# Designing a minibinder for a bacterial VOC family protein

This site on a bacterial VOC family protein poses a chemical problem: its strands offer both greasy side chains and backbone groups that need hydrogen bonds, with charged loops nearby. A binder must cover the nonpolar surface without stranding the polar groups.

Target: MFDNRKRYLKRGDTMLKSTVPYLFFNGQCKDALAFYSKVLNGEIKDTMTYGEANESVADDPNRIIHAQLEVDGNLFMLSDIPKDDDTMLQDRNVYICFRI

Starting binder, 78 residues: MILIFDDEDRDSGEVAEELMRFLSRLAEVELVGVEPDMVVIRVYVDDLAKLIPIIRSLNADSRNVEPSYRALYEFLRR

All structures and binding effects here are computed, not measured. Each step mutates the template, the best design so far. Mutations always belong to the binder.

## Step 1: Phe5Leu, Asp6Glu, Ile41Phe, Asp61Glu

Q: Which way does predicted affinity move with these mutations?

A: Essentially nowhere, so the template stays. Loop residue 5 keeps target Arg7 and adds Met15, while strand residue 41 still hydrogen-bonds to target Ile96 and touches Phe98. The acidic loop residues have little contact before or after.

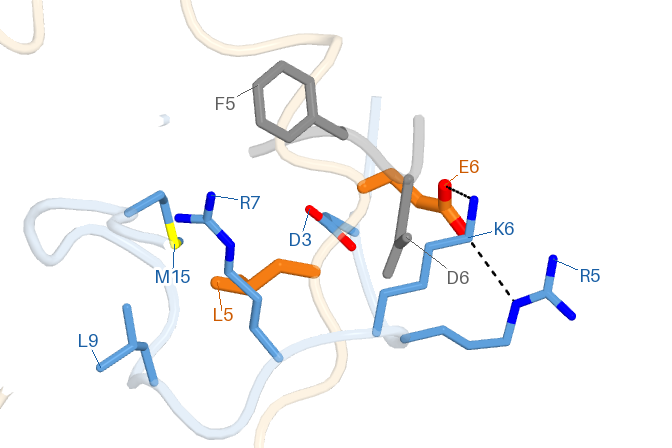
Phe5Leu and Asp6Glu near target Arg7 and Met15, with the old binder overlaid on the new pose, old side chains gray, new ones orange and target residues blue. Here and below, any dashes link polar atoms that lie close in one sampled model; the description keeps to bonds found in a majority of the models.

## Step 2: Leu3Tyr, Ala60Val, Tyr73Met

Q: Is predicted binding gained or reduced with this trio?

A: Gained, by a lot, and this becomes the template. Loop residue 3 now meets target Tyr8. Val60, also in a loop, extends alanine's contact with target Thr19 to Leu16 and Ser18. In helix 3, Met73 keeps target Pro82 but trades Ile81 and Met88 for Phe24. Better nonpolar coverage may explain the gain, though no mutation is isolated.

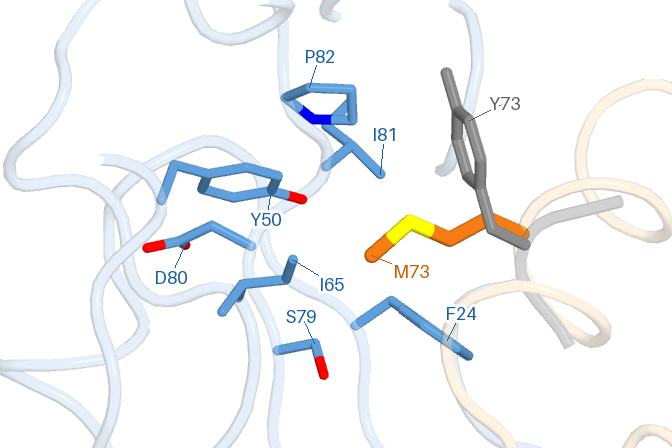
Tyr73Met with target Phe24, Ile81 and Pro82.

## Step 3: Val40Ala

Q: Is the Val40Ala variant a stronger or weaker predicted binder than the template?

A: Much weaker. In the binder's second strand, valine rests against target Tyr95, whereas alanine only grazes Ile96 and Cys97. Losing that cover, along with valine's preference for strands, probably explains the drop.

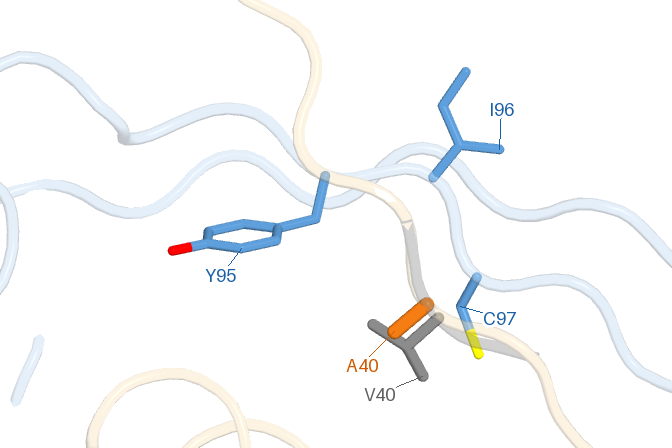
Val40Ala beside target Tyr95, Ile96 and Cys97.

## Step 4: Met1Gln, Val40Thr, Tyr44Phe

Q: Where do these mutations take the computed affinity?

A: Sharply downward. Thr40 still touches target Tyr95 but puts a hydroxyl in place of a methyl. Loop residue 44 loses target Arg92, and residue 1 has no lasting contact either way. Polarity at 40 is one possible cause.

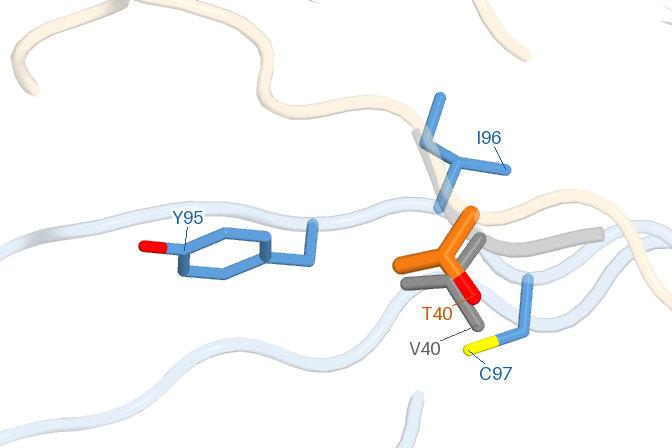
Val40Thr beside target Tyr95, Ile96 and Cys97.

## Step 5: Asp6Asn

Q: Does Asp6Asn gain or reduce modelled binding?

A: It reduces it greatly. Loop residue Asp6 forms a salt bridge with target Arg7, while neutral asparagine finds no steady partner. The negative charge may suit this basic stretch of the target.

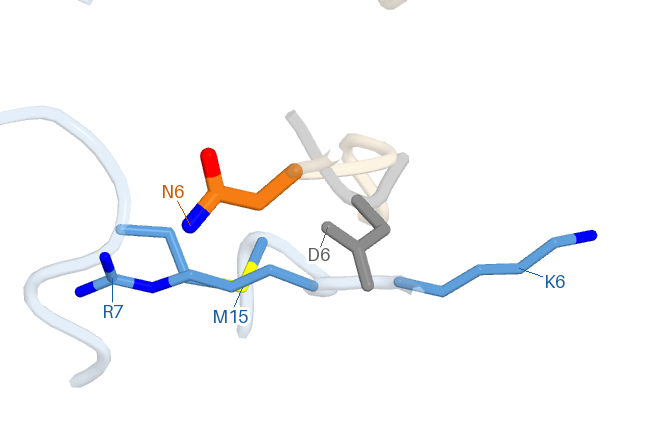
Asp6Asn near target Lys6, Arg7 and Met15.

## Step 6: Leu48Asp, Leu51Glu, Leu76Phe

Q: Is this variant predicted to bind more strongly or more weakly?

A: Far more weakly, and it cannot be placed reliably. In the template, Leu48 and Leu51 of helix 2 cover target Leu23 and Phe76, while Leu76 of helix 3 meets target Phe24, Met88, Leu89 and Tyr95. Burying acids would probably be costly, but the phenylalanine may contribute.

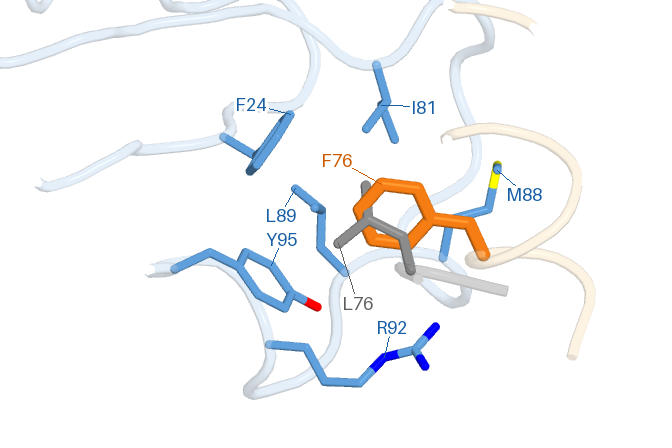
Leu76Phe among target Phe24, Met88, Leu89 and Tyr95.

## Step 7: Leu72Ile

Q: Which direction does predicted affinity move with Leu72Ile?

A: Upward, giving a new template. This helix 3 position keeps target Tyr22 and Phe24 and adds Tyr95 and Cys97. The side chains are isomers, so isoleucine's earlier branch presumably fits better between these target strands.

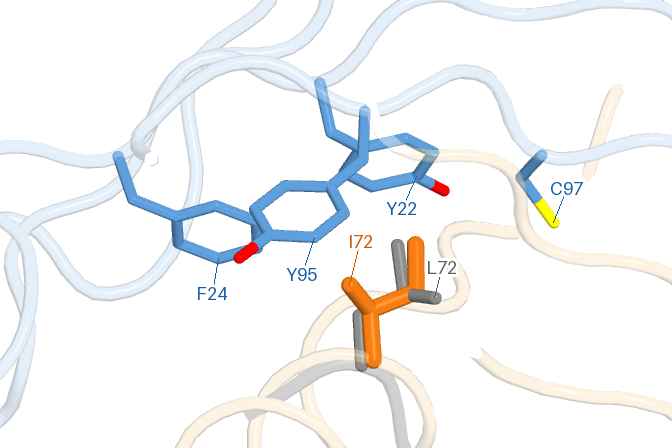
Leu72Ile among target Tyr22, Phe24, Tyr95 and Cys97.

## Step 8: Val39Trp, Val45Asn, Leu48Glu, Tyr69His

Q: Is computed binding gained or reduced here?

A: Heavily reduced, with no trustworthy pose. In the template, strand residue Val39 meets target Phe98, loop residue Val45 meets target Val94, and Tyr69 of helix 3 meets target Ile65 and His66. An acid at 48 is again suspect, but added bulk or polarity elsewhere could also be responsible.

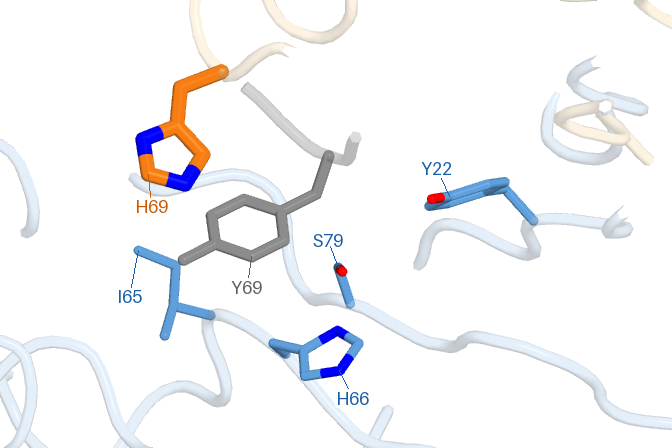
Tyr69His near target Ile65 and His66, with the variant overlaid on the earlier pose.

## Step 9: Asp6Asn

Q: Is Asp6Asn a stronger or weaker predicted binder than the present template?

A: Weaker. Here Asp6 lies against target Tyr8, and asparagine merely brushes Asp13 and Met15. Aspartate is favored even without the salt bridge, so that bond cannot be the whole explanation.

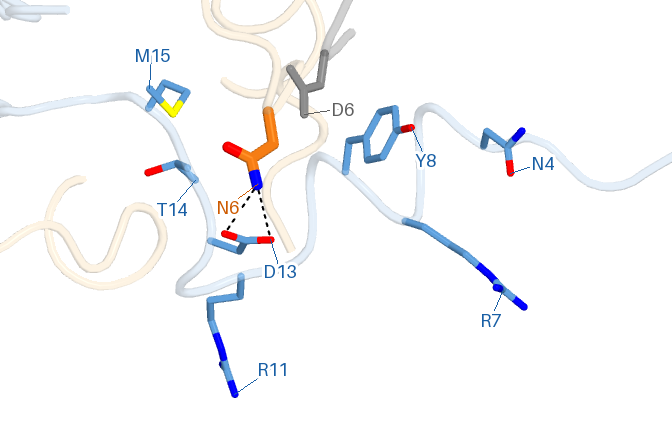
Asp6Asn near target Tyr8, Asp13 and Met15.

## Step 10: Tyr3Gln, Arg10Leu, Leu48Met, Arg70Tyr

Q: How does modelled affinity move with this set?

A: Upward, and it becomes the template. Met48 keeps leucine's contacts with target Leu23, Tyr36 and Phe76 and also reaches Leu69. In helix 3, Tyr70 replaces a salt bridge to target Glu55 with a hydrogen bond and leans on Ile65. In the loop, Leu10 picks up target Met15, while Gln3 makes only glancing contact. Added nonpolar contact plausibly helps, but the credit cannot be divided.

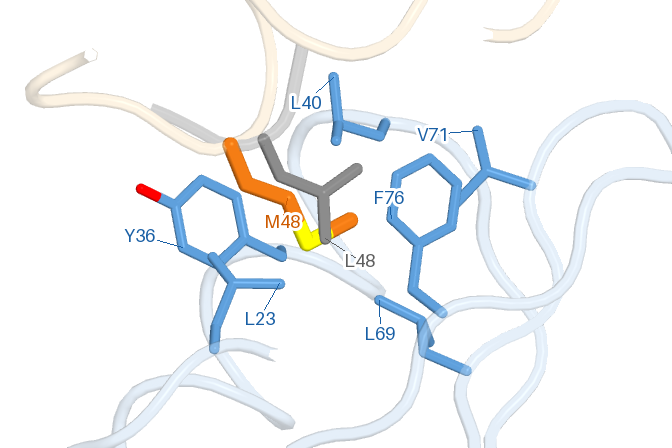
Leu48Met among target Leu23, Tyr36, Leu69 and Phe76.

## Step 11: Phe5Trp, Leu19Trp, Asp37Glu, Ile72Tyr

Q: Do these mutations gain or reduce predicted binding?

A: They reduce it greatly, and the binder shifts. Tyr72 keeps only target Phe24, suggesting that the ring fits isoleucine's niche poorly. Trp5 loses target Lys10, while Trp19 in helix 1 and Glu37 in a loop retain their partners.

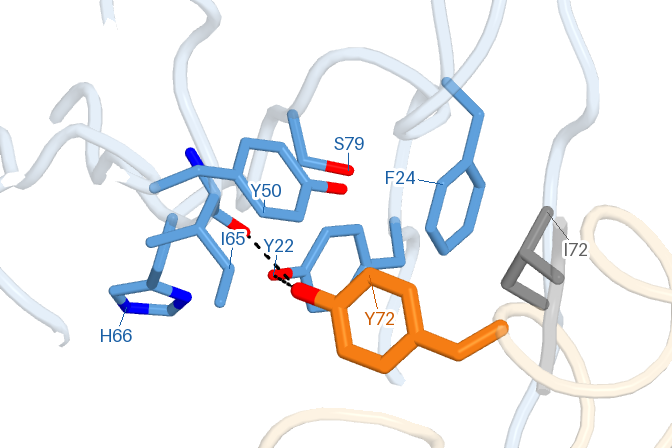
Ile72Tyr near target Tyr22 and Phe24, with the old binder overlaid on the new pose.

## Step 12: Phe5Asn, Asp7Ala, Asp37Pro, Met38Lys

Q: Is this variant expected to bind more strongly or more weakly?

A: More weakly. Strand residue 38 still touches target Cys97, but lysine brings positive charge near Arg99, which may repel it. Asn5 loses target Lys10, Pro37 preserves the backbone bond to target Ile100, and residue 7 remains without a partner.

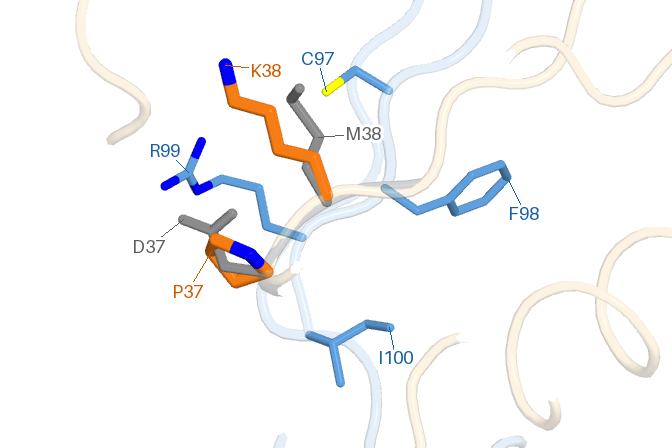
Met38Lys and Asp37Pro beside target Cys97, Arg99 and Ile100.

## Step 13: Ile41Leu, Leu58Ile, Pro67Val, Ile72Leu

Q: Which way does computed affinity go with these swaps?

A: Steeply downward. Leu72 gives up target Tyr95 and Cys97, reversing step 7. Loop residue 67 moves from target His66 and Met77 to Tyr22 and Cys97, while residues 41 and 58 keep their partners. The reversal probably explains part of the loss.

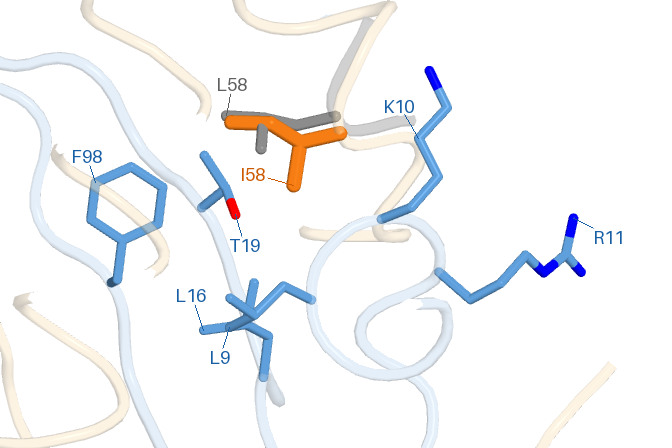
Leu58Ile near target Leu16, Thr19 and Phe98.

## Step 14: Gln3Asn, Asp47Ser, Ile55Phe

Q: Is modelled binding gained or reduced with this combination?

A: Reduced, by a wide margin. Loop residue 47 loses its hydrogen bond to target Tyr36. In helix 2, Phe55 keeps target Pro21 and Ile96 but exchanges Asn74 and Phe76 for Thr19, perhaps because the ring is too bulky. Asn3 picks up target Lys10.

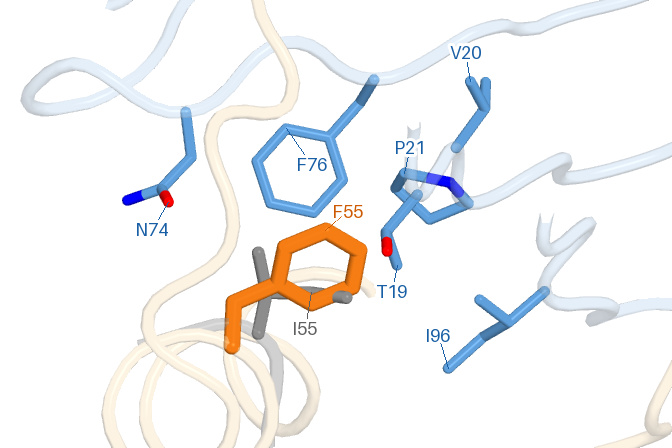
Ile55Phe among target Thr19, Pro21, Phe76 and Ile96.

## Step 15: Asp7Ala, Arg42Pro, Val43Ile

Q: Is this a stronger or weaker predicted binder than the template?

A: Much weaker. Pro42 removes a like-charge pairing with target Arg92 but forfeits the hydrogen bond to Tyr95. Lacking a backbone NH, proline may also disturb the binder's strand. Ile43 adds a backbone bond to target Asn93, and Ala7 has no steady contact.

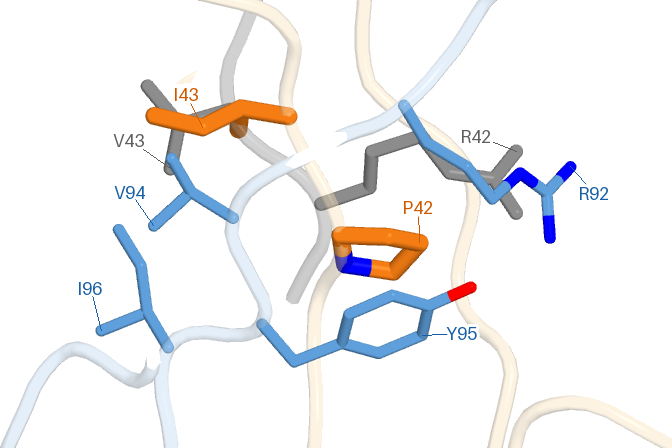
Val43Ile and Arg42Pro along target Arg92, Val94, Tyr95 and Ile96.

## Step 16: Ser68Tyr

Q: Which direction does predicted affinity move with Ser68Tyr?

A: Downward. This loop residue keeps its backbone bond to target Tyr22, but serine's hydrogen bond to Arg99 gives way to simple contact. A small hydroxyl side chain seems to suit the spot better.

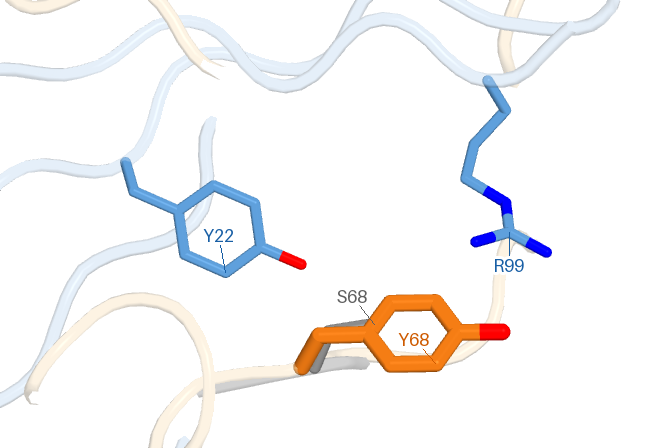
Ser68Tyr with target Tyr22 and Arg99.

## What this target wants

The best design comes from step 10 and carries forward steps 2 and 7. It is predicted to bind far better than the start, with a confidently modelled interface.

Final binder: MIQIFDDEDLDSGEVAEELMRFLSRLAEVELVGVEPDMVVIRVYVDDMAKLIPIIRSLNVDSRNVEPSYYAIMEFLRR

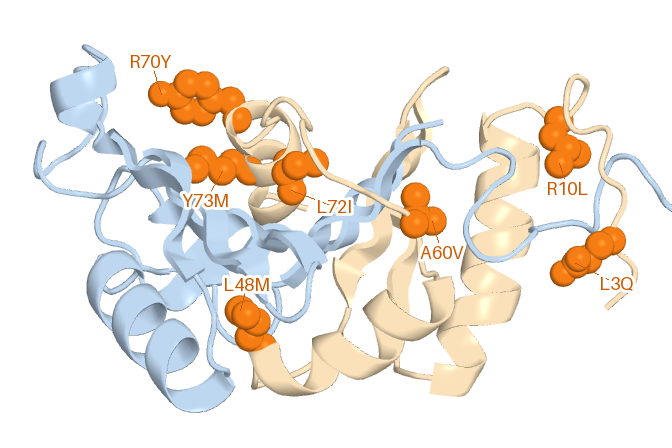
The final complex, with the target pale blue, the binder pale orange and side chains that differ from the start as orange spheres.

The predictions favor a binder strand whose residues 39, 41 and 43 pair with the backbone of target Phe98, Ile96 and Val94, with valine at 40 covering Tyr95. Helix 2 does best with nonpolar, non-aromatic side chains at 48, 51, 52 and 55 around target Phe76. Helix 3 favors isoleucine at 72, with Met73 and Leu76 also against target Phe24. Aspartate at 6 and serine at 68 are worth keeping, while support for Val60, Tyr70 and Met73 comes only from combined mutations.

The predictions disfavor alanine at 40. Less certainly, because these come with other mutations, they argue against acids at 48 or 51, rings at 55 or 72, lysine at 38 and proline at 42.